An arginine on one of the target's strands is the landmark of this site: its long side chain offers both a surface to pack against and a positive charge. The target is a TIGR04076 family protein from the TACK group, possibly a single domain of it, and the binder is a nanobody. All structures here come from modelling, and every effect on binding is a prediction drawn from them, not a measurement.

Target sequence: MSLSRGYLVEVVVKEVRGFCSIGYKPGDRFIIEKYYIRSNQEKPICLHALSSMLTLITPFLKGVSARDLGIGSEDNVGYVQCPDPGKPYTCGGTVVFELKRTNLK

Starting nanobody: QVQLQESGGGLVQPGGSLRLSCAASGTIISKLYLGWYRQAPGKERELVASIFSPEDPDYAESVEGRFTISRDNVKNTLYLQMNSLKPEDTAMYYCRDFFGDSWGQGTQVTVSS

The predicted pose of the binder on its target:
């Protein structure tokens, strides 16, 4: 069965504030498409970061705009952060991810 | 660090065929998630085909059944076999690695009578 059109979403580290134990740096990324995650496995995928985007990623993959999801000002680019609020509440830090959607028409 | 170089574009008549190549260097091609994009004049760049593994190619609806994406791990090269070409396939074609966000310089495909 040929795949109907869909979207792929690149989850890209945009900014790191404070300390990230995984060592994420800007440009690190993984891909979400269909119902699975694809990665080159150079860094682990943060489970807590993934949890912060779960309610958003499926509607985004299905075409709901980042603007309508409340995570951006454009259709195909949105932003989420990991749940660690950083200092003064934790000793860690916050990673901001850019979610870039590409359709496959 | 990953470098991509496209080749194989040219002028072809409608109904004709071309095979585009994208030579990868800096790593082995099996570690990459590769795709072909195209951009026609005045249009946004669009994903045409992608391949994560040999069993899992994906195609835009406009090229399904006419284009075939593949890779040769020995030659470290990605291919796009384009058959039954139409004037609307005229575009600059780009190879991309999604994991590293690396792009080639592009190769022009022109389909005209």
């Amino acid at each position: 069965m040929s795949l109907s059109r869909g979207y792929l979403v690149e989850v890209v580290v945009k900014e790191v504030r404070g300390f990230c134990s995984i060592g994420y740096k800007p440009g690190d990324r993984f891909i979400i498409e269909k119902y699975y995650i694809r990665s080159n496995q150079e860094k682990p995928i943060c489970l807590h970061a993934l949890s912060s985007m779960l309610t958003l990623i499926t509607p985004f993959l299905k075409g709901v705009s980042a603007r309508d999801l409340g995570i951006g000002s454009e259709d195909n680019v949105g932003y989420v952060q990991c749940p660690d609020p950083g200092k003064p509440y934790t000793c860690g830090g916050t990673v901001v991810f850019e979610l870039k959607r590409t359709n496959l028409k | 660090q990953v470098q991509l170089q496209e080749s194989g574009g040219g002028l072809v008549q409608p109904g004709g065929s071309l095979r585009l190549s994208c030579a990868a260097s800096g790593t082995i091609i099996s570690k990459l998630y590769l795709g072909w994009y195209r951009q026609a004049p005045g249009k946004e760049r669009e994903l045409v085909a992608s391949i994560f593994s040999p069993e899992d190619p994906d195609y835009a609806e406009s090229v399904e059944g006419r284009f075939t994406i593949s890779r040769d791990n020995v030659k470290n090269t990605l291919y796009l076999q384009m058959n039954s070409l139409k004037p609307e396939d005229t575009a600059m074609y780009y190879c991309r690695d999604f994991f590293g966000d690396s792009w080639g310089q592009g190769t022009q495909v022109t389909v005209s009578s």

Numbering runs sequentially along each chain, without an antibody scheme. The landmark is target Arg38, contacted at the start by binder Tyr33 in CDR1, Phe52 and Asp56 in CDR2, and Phe99 in CDR3. Every swap is in the binder, and each variant is built on and compared with the best design so far.

## Asp101 to Ser

Asp101, in CDR3, packs against target Arg29 and forms a salt bridge with it, while lying near the like-charged target Glu10. Changing it to Ser is predicted to be strongly deleterious. The variant has no reliable pose, so one can only infer that the salt bridge outweighs the repulsion in this design.

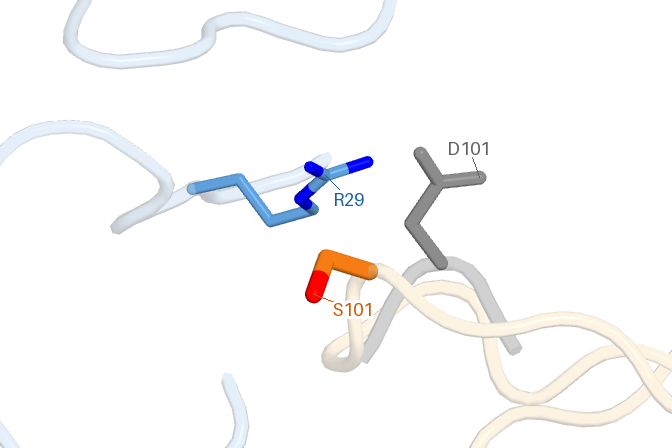
Asp101 to Ser beside target Arg29, with the old side chain gray, the new one orange and target residues blue. In every panel, a dashed line is a polar contact in that particular model; the text follows the consensus of the predictions, so the two can differ.

## Tyr33 to Trp, Phe98 to Gln

Tyr33 rests on target Ile31, Glu33 and Arg38 and hydrogen-bonds to Glu33; Phe98, in CDR3, covers target Leu8, Glu10 and Ile31. With Trp and Gln in their places, predicted affinity decreases sharply. No trustworthy complex emerges. Trp lacks the hydroxyl, and Gln brings a polar amide to a largely hydrophobic patch, so either could be responsible.

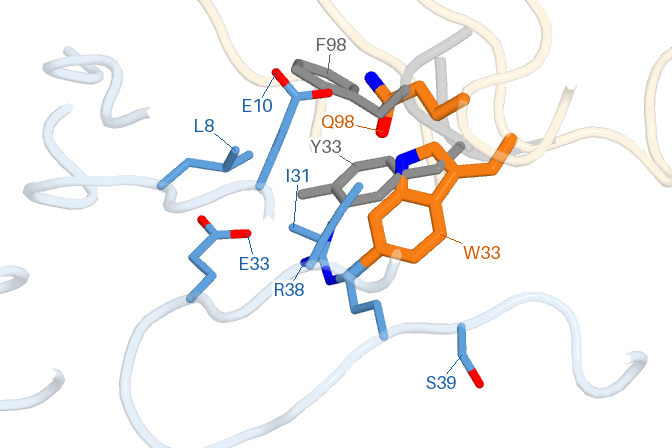
Tyr33 to Trp and Phe98 to Gln, with target Leu8, Glu10, Ile31, Glu33 and Arg38.

## Phe98 to Met

Here only the ring over target Leu8, Glu10 and Ile31 is replaced. The variant is predicted to bind far more weakly, and its placement is uncertain. Met is hydrophobic but flexible, which suggests that the patch also needs a particular shape.

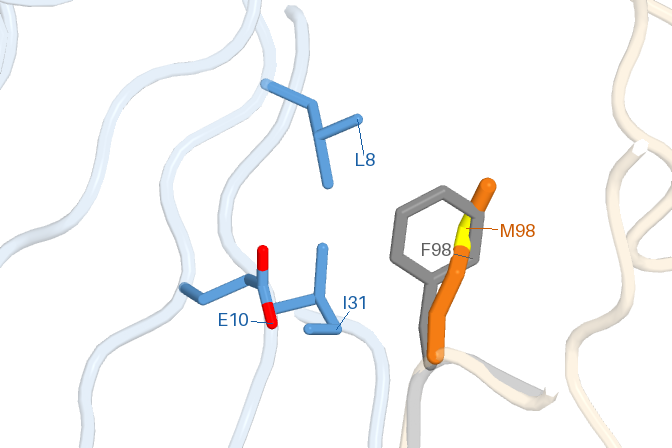
Phe98 to Met, laid onto the earlier design's pose, with target Leu8, Glu10 and Ile31.

## Arg96 to Asn, Phe98 to Tyr

Arg96, in CDR3, forms a salt bridge with target Glu10, near the positive target Arg29 and Lys100. It becomes Asn, while Phe98, also against Glu10, gains a hydroxyl. This variant comes out far behind in the prediction, without a dependable pose. The lost charge pair and a poorly accommodated hydroxyl are both plausible causes.

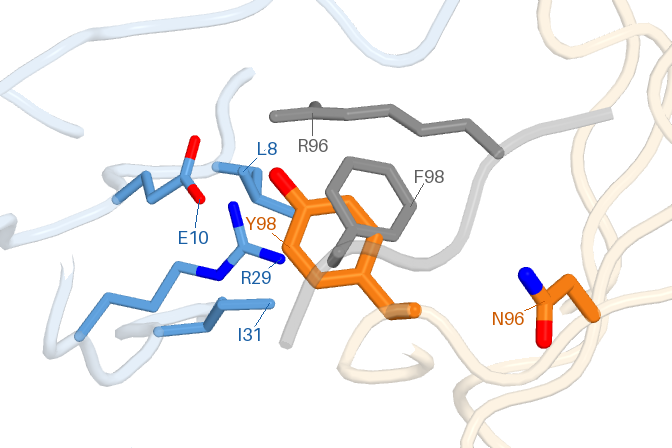
Arg96 to Asn and Phe98 to Tyr, with target Leu8, Glu10, Arg29 and Ile31.

## Phe52 to Tyr, Asp58 to Asn, Tyr59 to Trp

These swaps all fall in CDR2. Phe52 leans on target Arg38, Asp58 pairs with target Lys34 near the like-charged Glu33, and Tyr59 grazes target Leu104. Together they are predicted to be neutral and are not kept.

Tyr52 and Trp59 behave like their predecessors. Asn58 hydrogen-bonds to target Glu33 and Lys34 and packs on Leu104, while binder Glu61 loses its backbone hydrogen bond to target Lys105. Gains and losses may cancel.

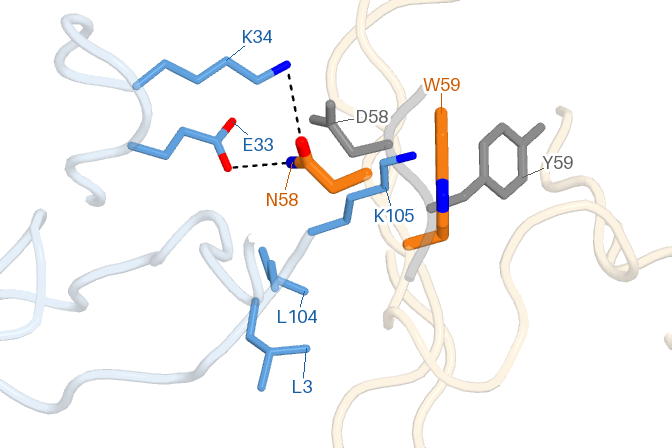
Asp58 to Asn and Tyr59 to Trp, with target Glu33, Lys34, Leu104 and Lys105.

## Phe52 to Pro, Ser53 to Ala, Phe99 to Trp

Phe52 contacts target Arg38, its CDR2 neighbour Ser53 has no stable partner, and Phe99 lies against target Ile31, Arg38, Ser39 and Asn40. The variant is predicted to bind more tightly, and all three swaps are carried forward.

Pro52 still meets Arg38, and Ala53 just brushes it. Trp99 keeps the old contacts and extends to target Arg29 and Phe30, while binder Asp58 is no longer close to target Glu33. The broader ring is an attractive explanation, but no swap is isolated.

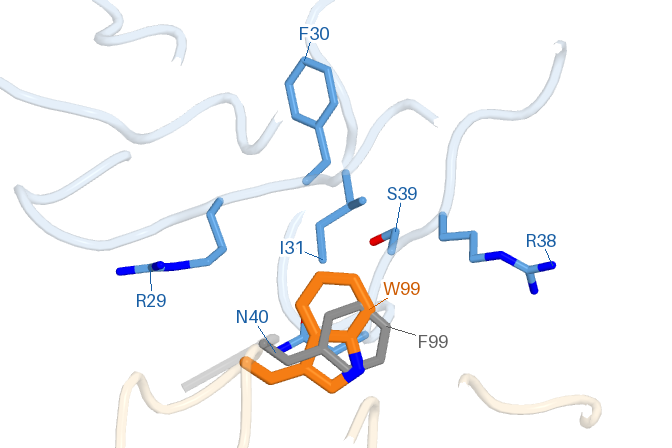
Phe99 to Trp, with target Arg29, Phe30, Ile31, Arg38, Ser39 and Asn40.

## Tyr59 to Phe

Tyr59 makes only glancing contact with target Leu104. Removing its hydroxyl leaves predicted affinity about the same, and Tyr stays. Phe touches just as lightly, so the hydroxyl probably contributes little.

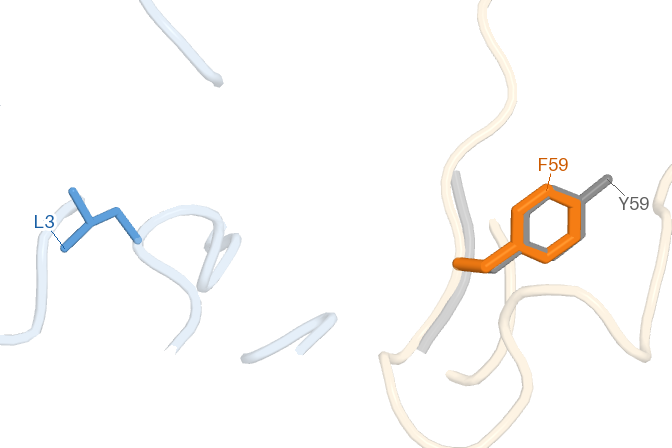
Tyr59 to Phe, with target Leu3.

## Glu55 to Asp

Glu55, in CDR2, has no persistent target contact. Shortening it is predicted to be neutral, and the swap is not adopted. Asp keeps the charge and likewise finds no partner.

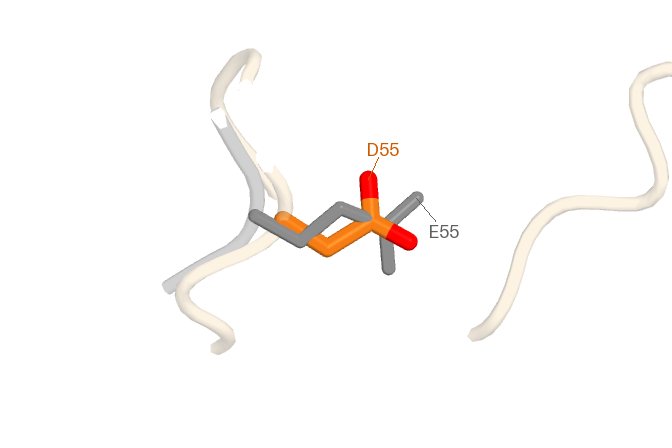
Glu55 to Asp, with no target residue near enough to draw.

## Asp58 to Gln, Trp99 to Tyr

Asp58 now rests on target Leu104, and Trp99 spans target Arg29 to Ile31 and Arg38 to Asn40. With Gln and Tyr, the design is a poorer predicted binder. Gln58 retains the Leu104 contact, but Tyr99 misses Arg29 and Phe30. The smaller ring's reach is a likely cause, though Gln58 may contribute.

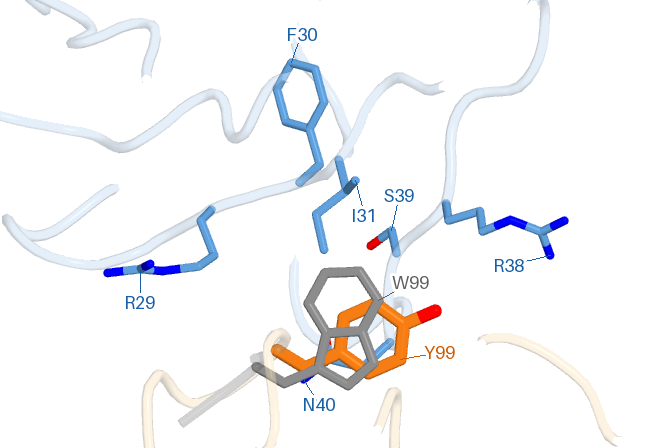
Trp99 to Tyr, with target Arg29, Phe30, Ile31, Arg38, Ser39 and Asn40.

## Tyr33 to Gln, Tyr59 to Arg, Phe98 to Leu

Tyr33 hydrogen-bonds to target Glu33, Tyr59 skims target Leu104, and Phe98 shares target Ile31 with Tyr33. Replacing all three is predicted to be severely deleterious, and no convincing pose is found. Stripping the rings from around Ile31 probably matters more than the peripheral swap, although the effects cannot be separated.

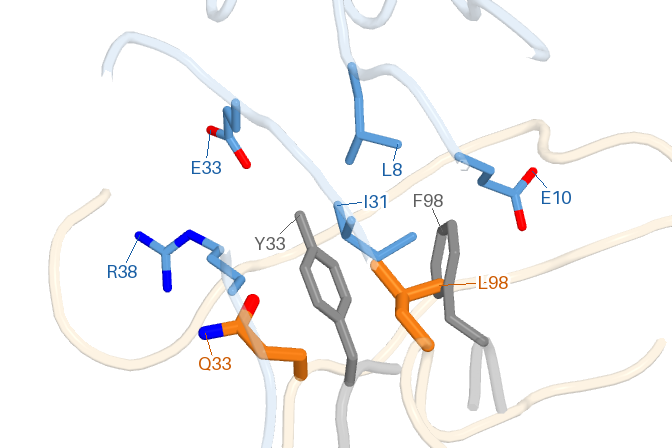
Tyr33 to Gln and Phe98 to Leu, with target Leu8, Glu10, Ile31, Glu33 and Arg38.

## Pro52 to Met

Pro52 sits against target Arg38. With Met there, the variant falls far behind in the prediction.

Met still reaches Arg38, but binder Tyr33 stops packing on target Glu33, and binder Asp58 leaves target Leu104 for Lys34 and the like-charged Glu33. Since Phe and Tyr performed similarly here earlier, size alone is an unlikely explanation; proline may hold this version of CDR2 in a favorable shape.

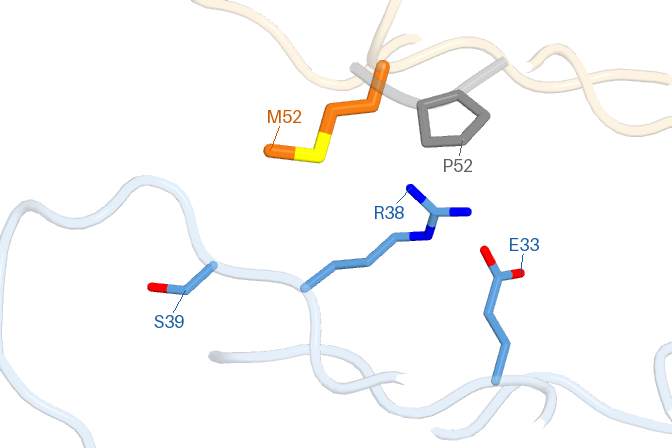
Pro52 to Met, with target Glu33, Arg38 and Ser39.

## Ile28 to Pro

Ile28, in CDR1, makes no lasting contact with the target. Predicted affinity increases with Pro, and this becomes the best design so far.

Pro28 has no steady partner either, yet the interface shifts. Binder Leu47 and Ser50 now pack on target Tyr7, with Ser50 also hydrogen-bonding to it. Binder Asp56 loses its salt bridge to target Arg38, Asp58 leaves target Leu104, and Tyr33 no longer packs on target Glu33. The effect is presumably indirect, perhaps through a stiffer CDR1.

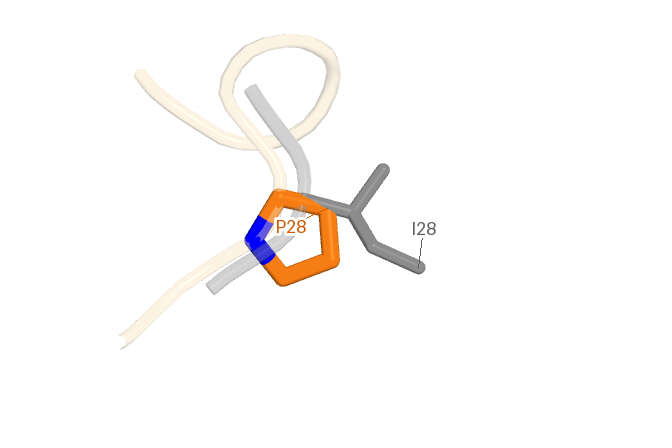
Ile28 to Pro, with no target residue close enough to show.

## Pro52 to Tyr, Phe98 to Leu

Pro52 touches target Arg38, and Phe98 lies across target Leu8, Glu10 and Ile31. The double swap gives a much poorer predicted binder. Tyr52 keeps Arg38, but Leu98 misses Glu10. Binder Leu47 loses target Tyr7 and Thr102, and Ser50 loses its hydrogen bond to Tyr7. New salt bridges from binder Asp56 and Asp58 apparently cannot compensate, and either swap could be at fault.

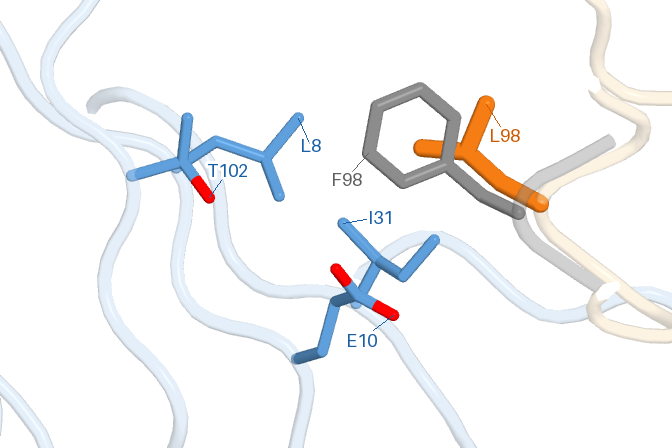
Phe98 to Leu, with target Leu8, Glu10, Ile31 and Thr102.

## Tyr33 to Phe, Asp56 to Gly, Asp58 to Asn

Tyr33 hydrogen-bonds to target Glu33, Asp56 currently has no steady partner, and Asp58 now packs on and hydrogen-bonds to target Tyr7. The variant is predicted to bind much more weakly.

Phe33 keeps its packing on target Ile31 and Arg38 but cannot make the hydrogen bond, and Gly56 remains out of contact. Asn58 bonds to Glu33 in place of Tyr7, which binder Leu47 and Ser50 also release. Both the missing hydroxyl and the loss of Tyr7 may contribute.

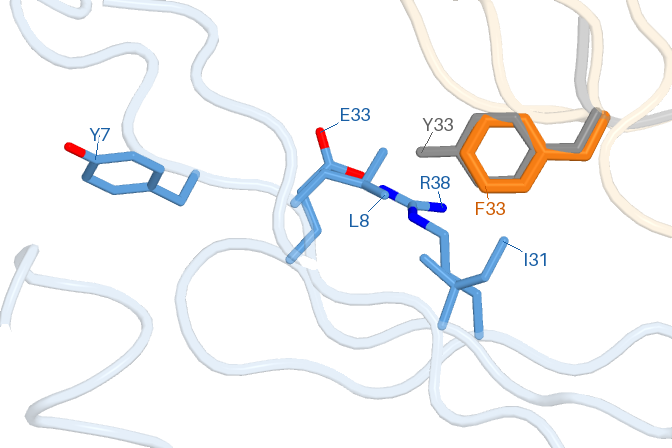
Tyr33 to Phe, with target Tyr7, Leu8, Ile31, Glu33 and Arg38.

## Tyr33 to Met, Asp56 to Glu, Tyr59 to Met

Of these residues, only Tyr33 is firmly engaged, with target Ile31, Glu33 and Arg38; Asp56 is free and Tyr59 just reaches target Leu104. Predicted affinity decreases steeply, and the pose is unreliable. Met33 offers neither ring nor hydroxyl, making it the leading suspect, though it is not tested alone.

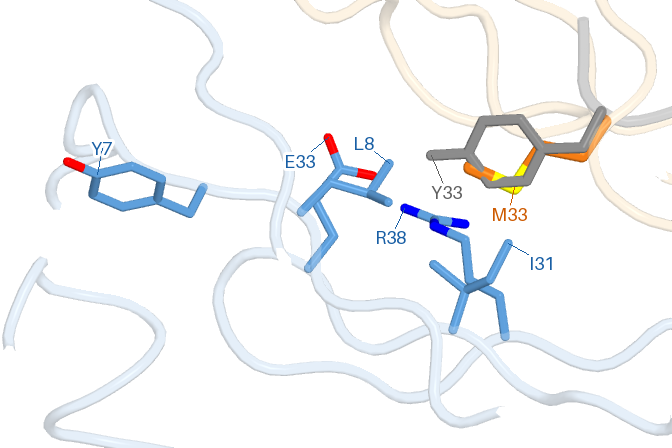
Tyr33 to Met, with target Tyr7, Leu8, Ile31, Glu33 and Arg38.

## Phe98 to Leu

The ring on target Leu8, Glu10 and Ile31 is now exchanged for Leu with no other swap. This is predicted to be highly deleterious. Leu keeps Leu8 and Ile31 but falls short of Glu10, and binder Leu47 and Ser50 lose target Tyr7, although binder Asp56 regains target Arg38. The flat ring may help seat the whole nanobody.

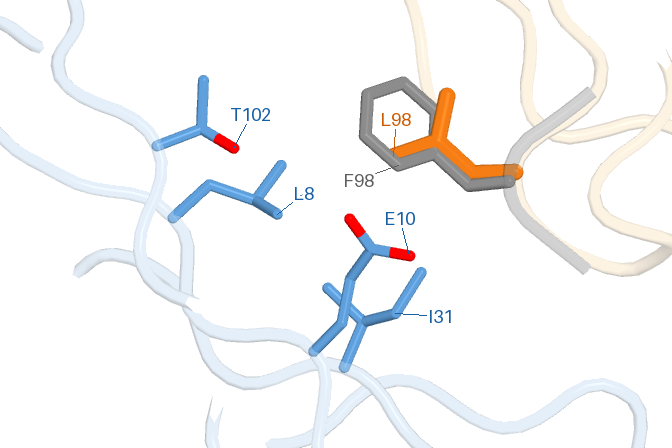
Phe98 to Leu alone, with target Leu8, Glu10, Ile31 and Thr102.

## Glu55 to Asp, with Pro28 present

Glu55 still lacks a stable partner in the design carrying Pro28. The Asp variant comes out level in the prediction and is set aside. It gains no contact, so side-chain length seems to matter little here.

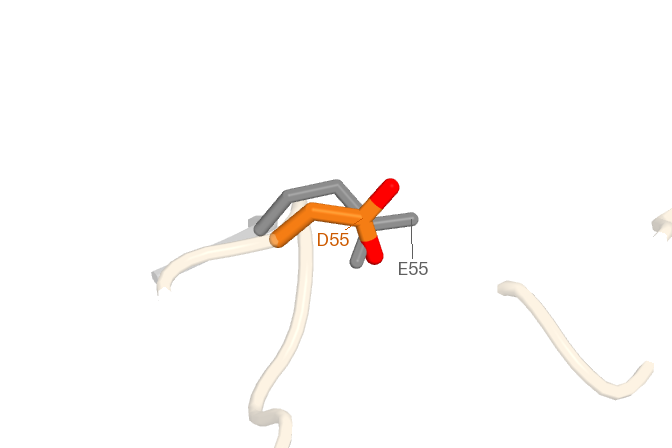
Glu55 to Asp, with no target residue within drawing range.

## Glu55 to Asp, Pro57 to Thr

Neither of these CDR2 residues holds on to the target. Swapped together, they come out ahead in the prediction, and both are kept.

The new side chains make no steady contacts, but binder Asp56, between them, regains its salt bridge with target Arg38, despite nearing Glu33. Since Asp55 alone is neutral, Thr57 probably drives the gain, by itself or with Asp55, perhaps by freeing the backbone to position Asp56.

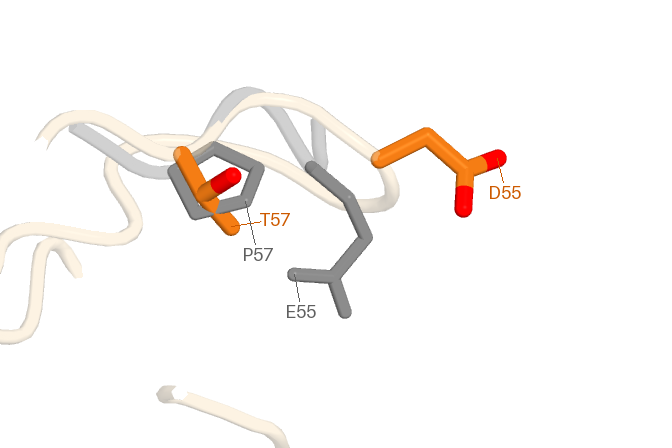
Glu55 to Asp and Pro57 to Thr, with no target residue near enough to appear.

## Phe98 to Trp

Phe98 covers target Leu8, Glu10 and Ile31, and its backbone now hydrogen-bonds to target Arg29. With Trp, the design is a far poorer predicted binder.

Trp retains all of this and adds target Thr102. However, binder Tyr33 loses target Leu8, Leu47 loses target Tyr7, and Ser50 no longer hydrogen-bonds to Tyr7. The bigger ring may nudge the rest of the binder out of position.

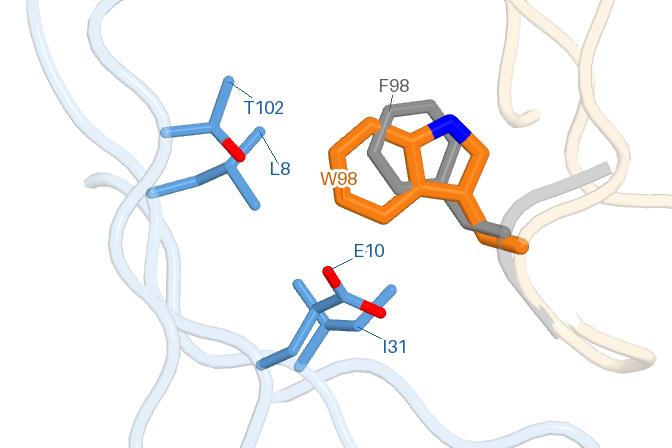
Phe98 to Trp, with target Leu8, Glu10, Ile31 and Thr102.

## The resulting design

The overall best carries Ile28 to Pro, Phe52 to Pro, Ser53 to Ala, Glu55 to Asp, Pro57 to Thr and Phe99 to Trp. It is predicted to bind far more tightly than the start, with a confidently modelled interface.

Final nanobody: QVQLQESGGGLVQPGGSLRLSCAASGTPISKLYLGWYRQAPGKERELVASIPAPDDTDYAESVEGRFTISRDNVKNTLYLQMNSLKPEDTAMYYCRDFWGDSWGQGTQVTVSS

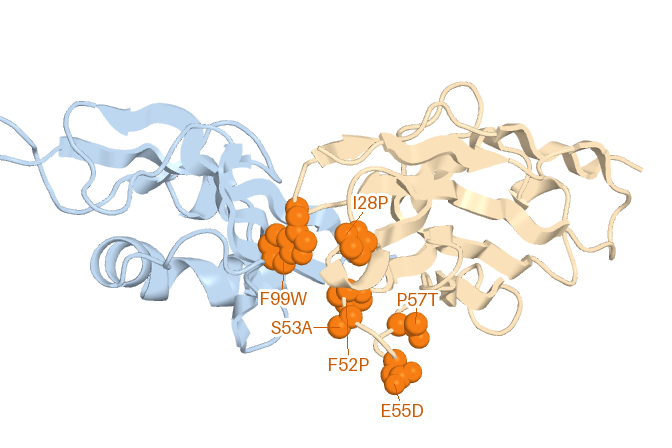
The final complex, with the target pale blue, the binder pale orange and side chains that differ from the start as orange spheres.

The predictions favor a binder with aromatic side chains around target Ile31. Position 98 needs Phe over target Leu8 and Glu10: Met, Leu and Trp are each strongly disfavored alone. Position 33 favors Tyr, which packs on target Ile31 and Arg38 and hydrogen-bonds to Glu33, and position 99 favors Trp, reaching from target Arg29 to Asn40. The evidence for these two comes only from combined swaps.

Around this core, the favored design pairs binder Arg96 with target Glu10 and binder Asp56 with target Arg38, and gathers binder Leu47, Ser50 and Asp58 around target Tyr7. Prolines at 28 and 52 and Thr at 57 seem to help through loop shape, while positions 55 and 59 accept conservative swaps. The predictions argue against resizing Phe98, giving up the ring or hydroxyl of Tyr33, putting Met at 52, or disturbing the hold on target Tyr7. They also caution against removing the charge of Asp101, which matters at the start even though its salt bridge is absent from the final interface.